# Design review: an antibody Fv against a DUF4442 domain-containing protein

The target is a DUF4442 domain-containing protein from an Acidobacteriota bacterium, and the sequence used may be a single domain of it.

Target sequence: MYIGALVVGAEVAAGLMAWRRIDESGVPINLLFKDIRGDFLRRPDADVFFTCTEGKEIDRLVEKAAETGERQEMPLNIIVTVPSTAGDDPVARFTMTLTIKKK

The binder is an antibody Fv, numbered sequentially along its heavy and light chains rather than by an antibody scheme.

Starting design: VH: QVQLVESGPEMRKPGESLKISCKTSGYNFLDYHLAWVRQLPGKGLQWMGIIIPRSGRTRYHPSVQGHVTMSTDSSLTTAYLQWSSLKASDTGIYYCARVSNKPKRVFLMDSWGQGTLVTVSS VL: DIQLTQSPDSLAVSLGERATINCKSSQSLDYDDNKIRRLAWYQHKSGQPPKLLFFWGDKRASGVSDRFSGSGSGTDFTLTIDNLQAEDVALYYCQHYSIYDYNFGQGTKLEIK

A model of the two together, with the target as the first chain:
């Protein structure tokens, strides 16, 4: 699997989770990812799964953005696994900077 | 002048359905959220759920999840609270409240309806 | 979610005296730099809808008498009513308000002694 495919997968996973949390909040928010970093630990040899567990932290960021009207940022961590061959051991890690502002 | 006007008192038997309403005026219906808050006999205020009129999304307190349904009609600027099968324990007063989405007042219940008395008894 | 416990459950105070109602949260309501505390106070008179008194713990809502004051931080919040008037007889509630949590305290009944 190309490194580019993993980068796209991480971006999609982070973006969908962040967007869903923001949409569910009902707060009108402009969402952007400022940067992305990736560590490629081993080559994936089967289906890959992307996990981001920082939903509650995103909710707090949205609350602060809504209350202050100021730009808020946080890192999001995405873990890539191949459960069928490597279990919970990550094959890659990504960090993306989520940046949001109330519309 | 912001107003939330709820439908009148209701009397029902257990197992019957009911839909009560909260008609709003004096503000842009799509710019605010709505909450339902109840007061059961001998109890304090208890939030039941939040609805977002622009998207139709809802969030229910666990104590009423699966038991009630919230909805809105944006053309009538009206919110609804609905039971498919009432229980005697549903007897109480039901308030609608406007939930702010404005800076410095986000999530605040800043305007309330007068309440709807719902009585459920055999 | 955040639980709120009010004290006392009921209170009788003479006209012209001070009433004090406490609210304790299960978790600190201080966000990041301690500027935003999503704690509100409501007055609920019989036959009327609840009326907002304070938000952010200590910010007075429009139309609320200066005899009322809100204070506190962390887990401990106080509503104070000075120079008590007959019209202040009501139930009083604290509330936490956030994206997911709108829990009220159990309420405090205020009466004239």
């Amino acid at each position: 699997m190309y490194i580019g495919a993993l980068v796209v997968g991480a971006e999609v996973a982070a973006g969908l989770m962040a967007w869903r949390r923001i949409d569910e909040s009902g707060v009108p928010i402009n969402l952007l990812f400022k940067d992305i970093r990736g560590d490629f630990l081993r080559r994936p040899d089967a289906d890959v799964f992307f996990t981001c567990t920082e939903g509650k932290e995103i909710d707090r960021l949205v609350e602060k953005a809504a209350e202050t009207g100021e730009r808020q940022e946080m890192p999001l961590n995405i873990i890539v696994t191949v459960p069928s061959t490597a279990g919970d051991d990550p094959v890659a890690r990504f960090t993306m900077t989520l940046t949001i502002k109330k519309k | 002048q912001v107003q939330l006007v709820e439908s009148g008192p209701e009397m029902r038997k257990p197992g019957e359905s009911l839909k009560i309403s909260c008609k709003t005026s004096g503000y842009n219906f799509l710019d605010y959220h709505l909450a339902w808050v109840r007061q059961l006999p001998g109890k304090g205020l208890q939030w039941m759920g939040i609805i977002i009129p622009r998207s139709g999304r809802t969030r229910y307190h666990p104590s009423v999840q699966g038991h009630v349904t919230m909805s809105t009609d944006s053309s009538l600027t009206t919110a609804y609270l609905q039971w498919s099968s009432l229980k005697a324990s549903d007897t109480g007063i039901y308030y609608c409240a406007r939930v702010s989405n404005k800076p410095k007042r986000v999530f605040l219940m800043d305007s309330w309806g007068q309440g709807t008395l719902v009585t459920v008894s055999s | 979610d955040i639980q709120l416990t009010q004290s006392p459950d009921s209170l009788a105070v003479s006209l012209g005296e001070r009433a004090t109602i406490n609210c304790k949260s299960s978790q600190s309501l201080d966000y990041d730099d301690n500027k935003i505390r999503r704690l509100a106070w409501y007055q609920h008179k019989s036959g009327q809808p609840p009326k907002l008194l304070f938000f952010w713990g200590d910010k007075r809502a429009s139309g609320v008498s200066d005899r009322f004051s809100g204070s506190g931080s962390g887990t401990d919040f106080t509503l104070t009513i000075d120079n008590l008037q007959a019209e202040d007889v009501a139930l009083y509630y604290c509330q936490h308000y956030s994206i997911y949590d709108y829990n009220f305290g159990q309420g405090t009944k205020l009466e004239i002694k």

The site spans two helical stretches of the target. One carries Arg21, Asp23, Glu24 and Ser25 and runs into a loop at Gly26, Val27 and Pro28. The other carries Asp59, Arg60, Glu63, Lys64, Ala66, Glu67 and Thr68, followed by Gly69. Lys102 contributes from a strand.

All structures and binding effects here are model predictions, not experimental findings. Each round edits the best design so far, called the template, and is compared with it.

## 1. Heavy R59Y and K102R

After heavy R59Y and K102R, the binder is predicted to show parity in affinity with the template. In CDR-H2, Arg59 only grazes target Glu24, whereas Tyr59 packs against it and hydrogen bonds to its backbone. In CDR-H3, heavy Lys102 brushes the target's own Lys102, and its arginine replacement makes no lasting contact.

Light Tyr100 gains backbone hydrogen bonds at target Glu24 and Ser25, but heavy His33 and Asn101 lose theirs to Gly26. The gains and losses appear to cancel, and the template stays.

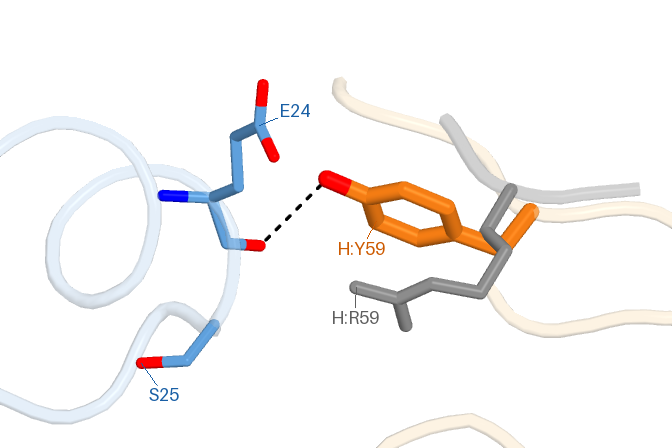
Heavy R59Y beside target Glu24 and Ser25, with the old side chain in gray, the new one in orange and target residues in blue. Each close-up shows one of several predicted models, with close polar atoms joined by dashes; some don't hold up in repeat predictions, and the text doesn't count them.

## 2. Heavy N101G and F107Y, light I36L and I99S

With heavy N101G and F107Y plus light I36L and I99S, the modelled interface binds far worse. No reliable pose emerges, so only the old contacts can be read. Heavy Asn101 hydrogen bonds to target Gly26 and Lys102, and heavy Phe107 rests on Val27 and Glu63. Light Ile36 lies against Glu67, while light Ile99 covers Ser25, Asp59, Val62 and Glu63. Disturbing so much packing is a plausible cause, but no single edit can be blamed.

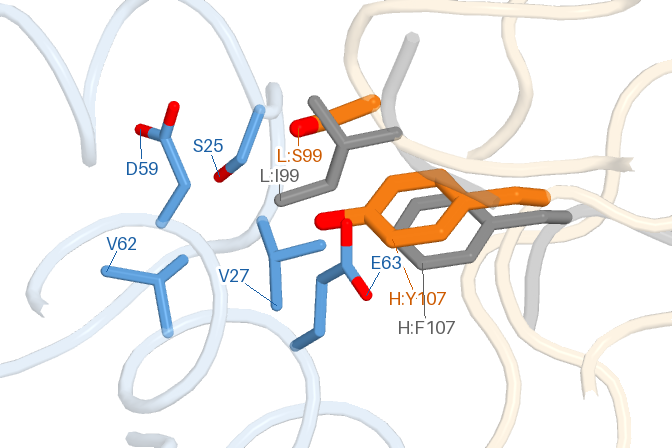
Light I99S and heavy F107Y with target Ser25, Val27, Asp59, Val62 and Glu63.

## 3. Light I99D

Light I99D alone brings a large loss in predicted affinity. The variant cannot be placed on the target with confidence. Ile99, in CDR-L3, bridges the two helical stretches, packing on target Ser25, Asp59, Val62 and Glu63. Aspartate removes that nonpolar surface and would put a negative charge beside two target carboxylates. Both effects probably matter: even amid acidic residues, a position can call for a hydrophobic side chain.

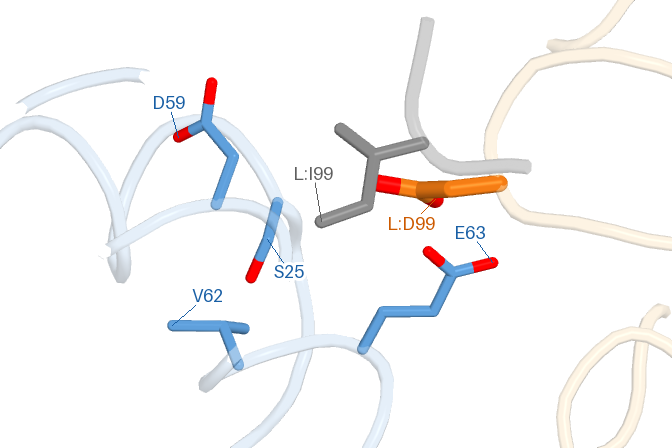
Light I99D among target Ser25, Asp59, Val62 and Glu63.

## 4. Light Y31L

As a result of light Y31L, predicted affinity increases. Tyr31, in CDR-L1, has no stable contact with the target, but Leu31 packs on Glu63 and Lys64. Glutamate and lysine have nonpolar stems beneath their charged tips, and leucine seems to fit against these better than the larger ring does. Nearby, light Arg38 gives up a hydrogen bond to the Glu63 backbone and settles against Glu67. The edit enters the template.

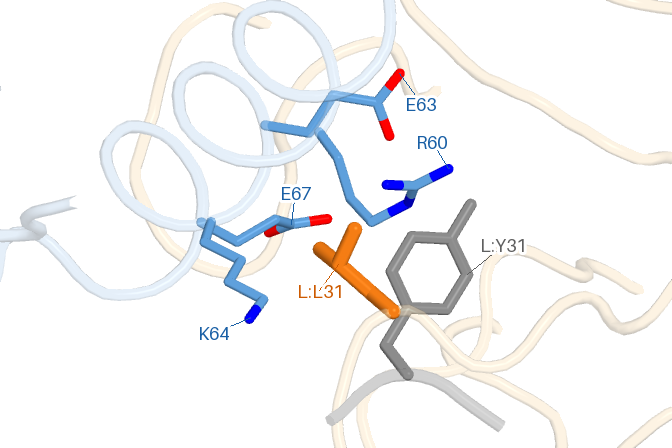
Light Y31L with target Arg60, Glu63, Lys64 and Glu67.

## 5. Heavy H33W

Built from the template, the heavy H33W variant is predicted to be neither stronger nor weaker. His33, in CDR-H1, packs on target Gly26 and hydrogen bonds to its backbone. Tryptophan drops that bond but extends the packing to Val27. Heavy Arg59 gains bonds to the backbone of Glu24 and Ser25, while heavy Asn101 loses its bond to Gly26 and heavy Pro103 leaves target Lys102. This looks like an even trade, and His33 stays.

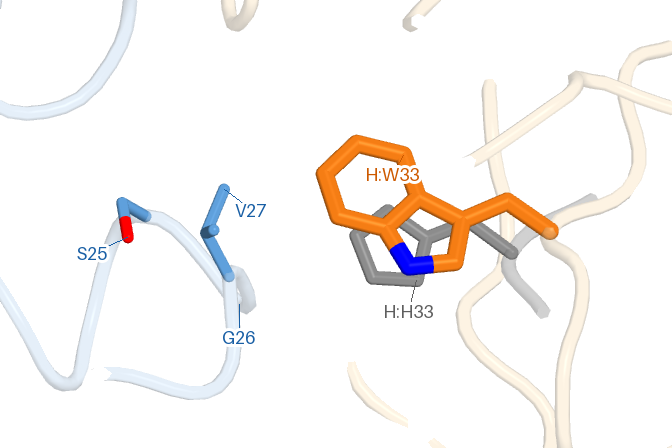
Heavy H33W against target Ser25, Gly26 and Val27.

## 6. Heavy H33W and P103G

After heavy H33W and P103G, the binder is expected to show a large loss in affinity relative to the template. No dependable complex is modelled. In the template, His33 holds target Gly26, and Pro103 packs on target Lys102. Since H33W alone is neutral, suspicion falls on P103G, by itself or in combination. Glycine removes the packing side chain and may leave CDR-H3 too flexible.

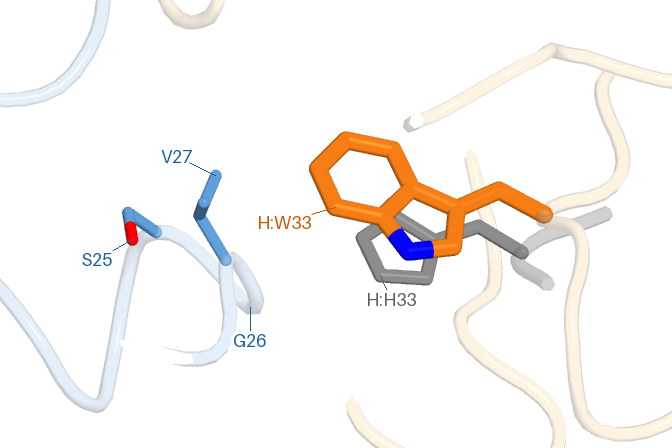
Heavy H33W with target Ser25, Gly26 and Val27.

## 7. Heavy N101T and light D32N

For the variant with heavy N101T and light D32N, the modelled interface binds about as well as before. Thr101 loses the hydrogen bonds that Asn101 makes to target Gly26 and Lys102, keeping only a faint touch there. Light Asp32, which by now only skims target Lys64, becomes a neutral asparagine that packs on it. Either the changes offset each other or neither matters much. Neither is kept.

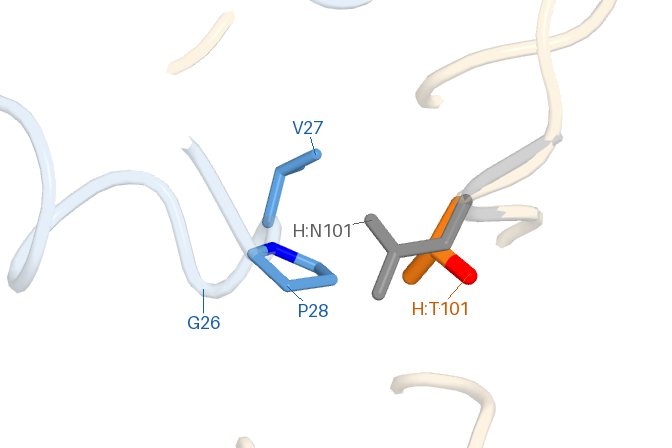
Heavy N101T near target Gly26, Val27 and Pro28.

## 8. Light R38P, Y97H, I99Y and Y100H

Light R38P, Y97H, I99Y and Y100H together give a large predicted affinity loss. Pro38 cannot replace the salt bridges from Arg38 to target Glu63 and Glu67. His97, like the tyrosine before it, is marginal, and His100 still packs on Asp59. Tyr99 reaches Glu24 and hydrogen bonds to Asp59, but lacks the backbone bond from Ile99 to Glu63. Heavy Lys104 also loses a bond to Glu67.

Some packing is added elsewhere, without rescuing the design. The missing salt bridges are a likely cost, though the edits are not separated.

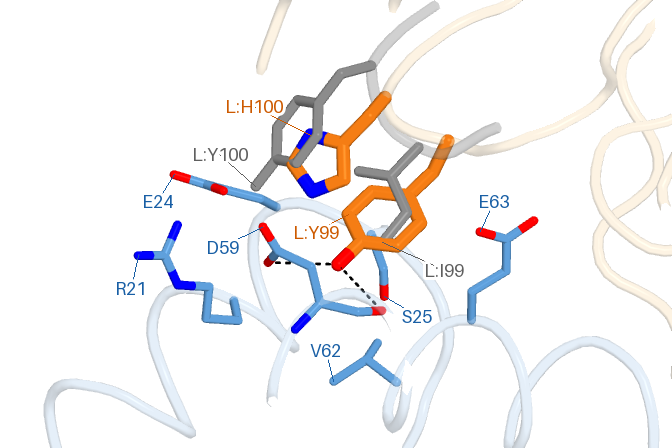
Light I99Y and Y100H with target Arg21, Glu24, Ser25, Asp59, Val62 and Glu63.

## 9. Heavy R105P, light D32I, R38T and S98G

As a result of heavy R105P and light D32I, R38T and S98G, predicted affinity decreases sharply. The model finds no convincing pose. In the template, light Asp32 and Ser98 have only slight contact with target Lys64 and Glu63, respectively. More seems to be at stake at Glu67, which hydrogen bonds to the backbone of heavy Arg105 and pairs with light Arg38. Proline lacks a backbone NH and threonine lacks a charge, so both interactions may suffer.

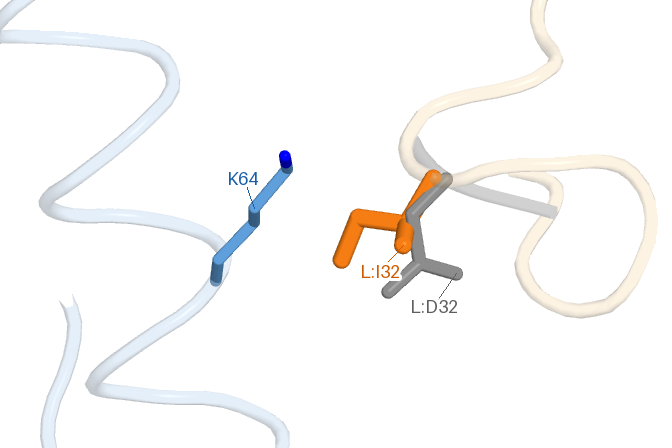
Light D32I beside target Lys64, with the variant laid onto the earlier design's pose.

## 10. Heavy P103I and F107M

The variant with heavy P103I and F107M is predicted to be by far the weaker binder. Its placement is too uncertain to yield contacts. The edits remove the proline lying on target Lys102 and the aromatic ring lying on Val27 and Glu63. Both replacements are hydrophobic, which suggests that shape matters in CDR-H3, though it is unclear at which position.

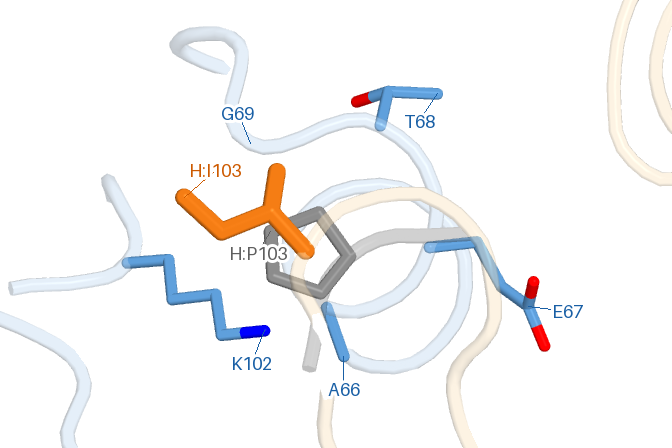
Heavy P103I with target Ala66, Glu67, Thr68, Gly69 and Lys102.

## 11. Heavy P103E and V106R

After heavy P103E and V106R, the binder is predicted to show a steep loss in affinity. Glu103 gives up the proline's packing on target Lys102 and finds no steady partner. Arg106 retains the valine's contacts with Ala66 and Glu67 and bonds to the Ala66 backbone, but brings its positive charge close to target Lys102.

Heavy His33 and Asn101 also lose their hold on Gly26, while light Tyr100 gains a bond to the Arg21 backbone. Repulsion and the loosened grip on the target loop may both contribute.

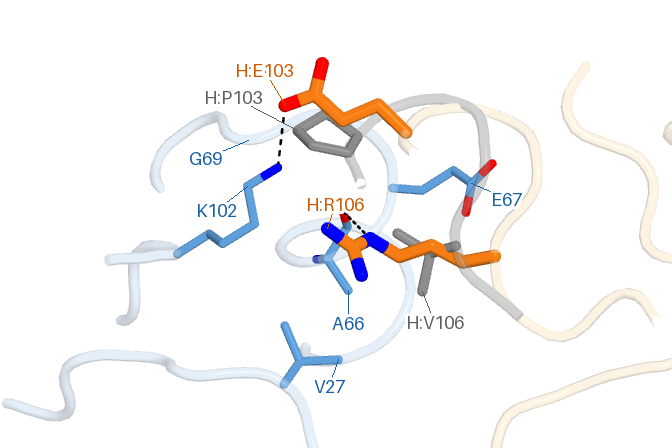
Heavy V106R and P103E with target Val27, Ala66, Glu67, Gly69 and Lys102.

## 12. Heavy N101L, K102E and P103R, light D30Y

With heavy N101L, K102E and P103R plus light D30Y, the modelled interface binds better. Leu101 loses the bond to target Gly26 but keeps its backbone bond to target Lys102. Heavy Glu102 lightly touches that lysine, with a complementary charge but no salt bridge. Arg103 packs on Thr68 and Gly69 instead of the lysine. Light Tyr30 just reaches Arg60, where Asp30 had no stable contact, and the backbone of light Leu31 now bonds to Arg60.

Proline is therefore not essential at heavy 103. Arginine may suit it by reaching a fresh surface, but the credit belongs to the group. All four edits join the template.

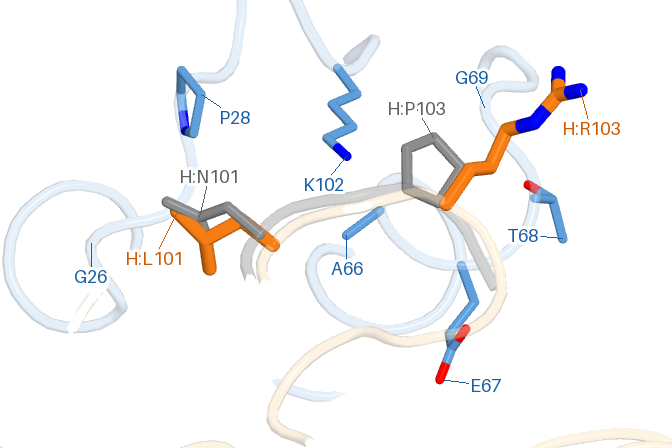
Heavy P103R and N101L with target Gly26, Pro28, Ala66, Glu67, Thr68, Gly69 and Lys102.

## 13. Light W56R and I99L

Light W56R and I99L yield a predicted affinity gain. In CDR-L2, Trp56 packs on target Glu67 and hydrogen bonds to it, whereas Arg56 keeps the packing and forms a salt bridge. Leu99 retains the contacts with Ser25 and Asp59 and the backbone bond to Glu63, though it no longer packs on that glutamate.

Heavy Lys104 loses a bond to Glu67, and light Tyr100 loses one to Asp59. The new charge pairing is the likelier source of the gain, but is not tested alone. Both edits are carried forward.

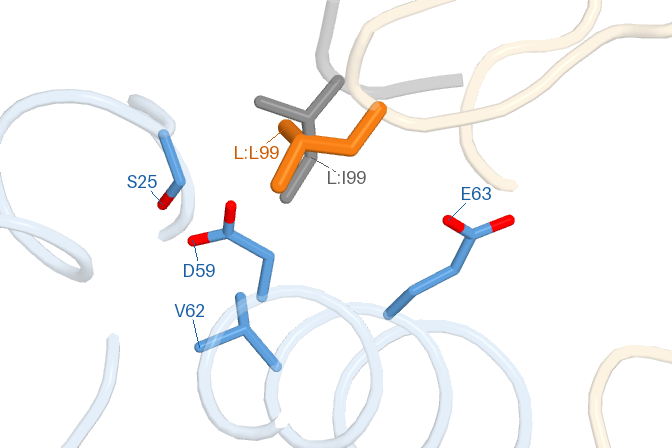
Light I99L among target Ser25, Asp59, Val62 and Glu63.

## 14. Light L31Y

As a result of light L31Y, predicted affinity decreases. Leu31 packs on target Glu63, Lys64 and Glu67, while the restored tyrosine merely brushes Arg60. Heavy Val106 also loses its backbone bond to Glu67, and light Arg56 its packing there. This mirrors round 4 in a different background and supports the inference that leucine seats better on this helix. Leu31 stays.

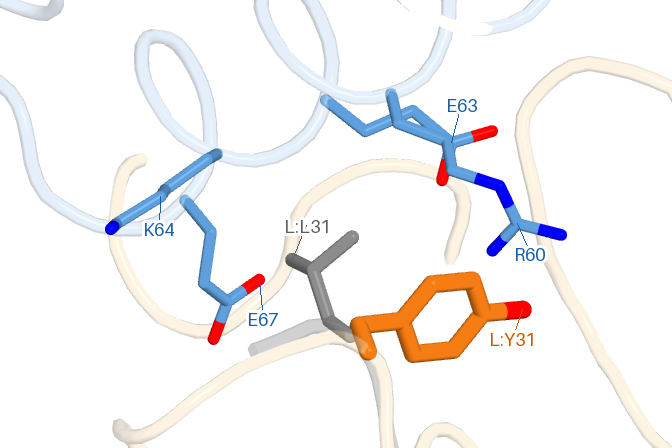
Light L31Y with target Arg60, Glu63, Lys64 and Glu67.

## 15. Heavy V106P, light R56W, L99I and Y100R

The variant with heavy V106P and light R56W, L99I and Y100R is expected to be the weaker binder. Pro106 still packs on target Ala66 and Glu67 but loses the backbone bond to Glu67. Trp56 trades the salt bridge to that residue for a hydrogen bond, and Ile99 regains packing on Val62 and Glu63. Arg100 stays on Asp59 and forms salt bridges with it and Glu24, yet sits close to the like charge of Arg21.

Light Asp32 also pairs with Lys64. These added salt bridges apparently fail to offset the weaker hold on Glu67 and the possible repulsion. The template is unchanged.

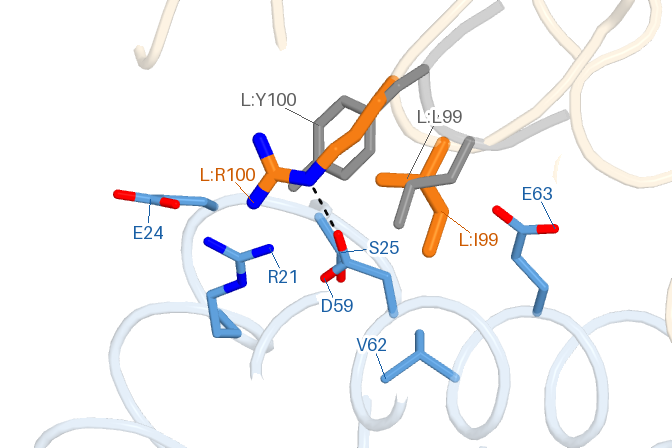
Light L99I and Y100R with target Arg21, Glu24, Ser25, Asp59, Val62 and Glu63.

## 16. Light R38Y

After light R38Y, the binder is predicted to show a loss in affinity relative to the template. Arg38 forms a salt bridge with target Glu67, whereas Tyr38 makes only glancing contact with Glu63 and Glu67. This isolated edit suggests that the position needs a long, positive side chain, consistent with the losses involving proline and threonine in rounds 8 and 9. Arg38 is retained.

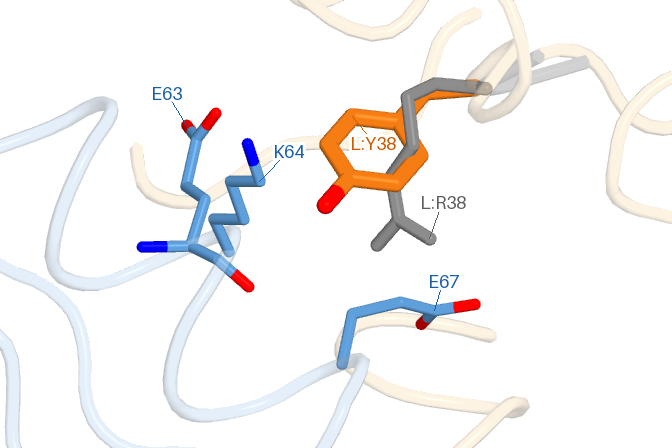
Light R38Y facing target Glu63, Lys64 and Glu67.

## 17. Heavy V106M

For the heavy V106M variant, the modelled interface binds worse. Met106 keeps the valine's packing on target Ala66 and Glu67 and its backbone bond to Glu67, and it also reaches Val27. The contacts do not explain the loss. One possibility is that compact, branched valine holds the loop in shape better. Val106 stays.

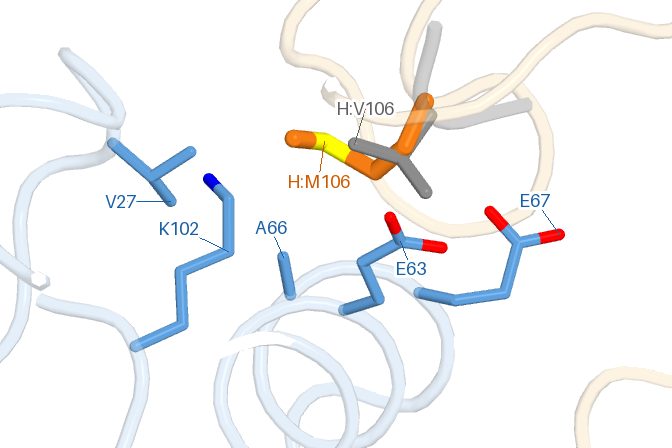
Heavy V106M with target Val27, Glu63, Ala66, Glu67 and Lys102.

## 18. Heavy R59Q, light D32E, R56S and Y97D

Heavy R59Q with light D32E, R56S and Y97D gives a large predicted affinity loss. No trustworthy pose is obtained. In the template, heavy Arg59 bonds to the backbone of target Glu24, light Asp32 packs on Lys64, light Arg56 pairs with Glu67, and light Tyr97 has no steady contact. Removing two positive charges and adding a negative one probably suits this acidic site poorly, although the individual effects are unknown.

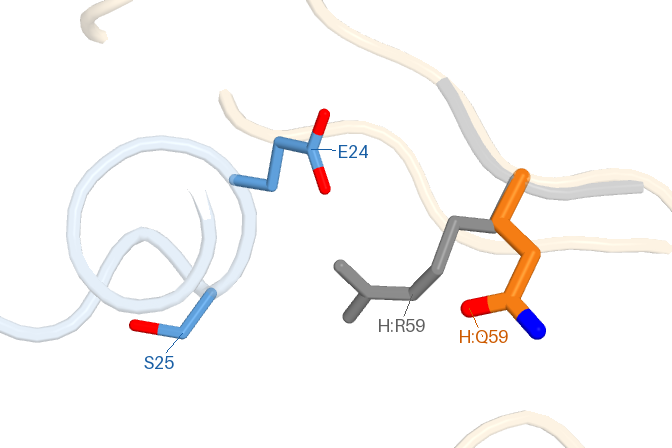
Heavy R59Q near target Glu24 and Ser25, with the variant laid onto the earlier design's pose.

## The resulting design

The best design is the template from round 13. It carries heavy N101L, K102E and P103R, and light D30Y, Y31L, W56R and I99L. It is predicted to bind far better than the start, and its interface is modelled with confidence.

Final design: VH: QVQLVESGPEMRKPGESLKISCKTSGYNFLDYHLAWVRQLPGKGLQWMGIIIPRSGRTRYHPSVQGHVTMSTDSSLTTAYLQWSSLKASDTGIYYCARVSLERKRVFLMDSWGQGTLVTVSS VL: DIQLTQSPDSLAVSLGERATINCKSSQSLYLDDNKIRRLAWYQHKSGQPPKLLFFRGDKRASGVSDRFSGSGSGTDFTLTIDNLQAEDVALYYCQHYSLYDYNFGQGTKLEIK

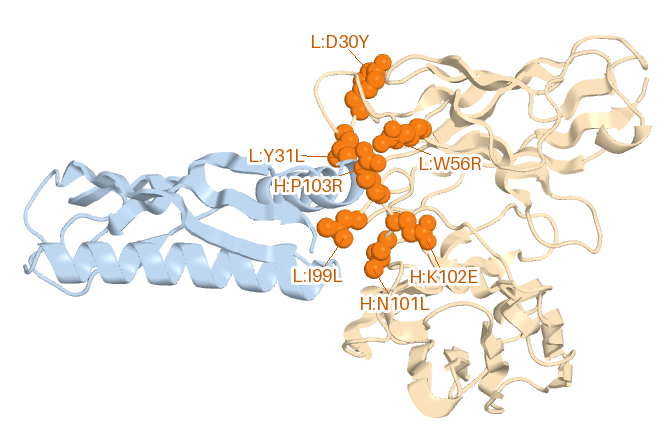
The whole final complex, with the target in pale blue, the binder in pale orange and side chains that differ from the start as orange spheres.

## What the target wants

The predictions favor a binder built around target Glu67. Light Arg38 and Arg56 form salt bridges with it, the heavy-chain backbone at Lys104 and Val106 hydrogen bonds to it, and light Leu31 and Ile36 pack against it. Leu31 and Arg38 have the clearest support, each from single edits.

The surrounding surface favors well-fitted nonpolar side chains: leucine or isoleucine at light 99 over target Ser25 and Asp59, valine at heavy 106 on Ala66, and phenylalanine at heavy 107 on Val27 and Glu63. Evidence for that phenylalanine, and for heavy Arg103 on Thr68, comes only from grouped edits.

On the other side of the site, heavy His33 and Ile52 cover target Gly26, and heavy Arg57 pairs with Asp23. Tryptophan is tolerated at heavy 33, with no predicted benefit.

The predictions disfavor aspartate at light 99, tyrosine at light 31 or 38, and methionine at heavy 106. Less certainly, they argue against glycine at heavy 103, prolines that remove backbone bonds to Glu67, and positive charges close to target Arg21 or Lys102.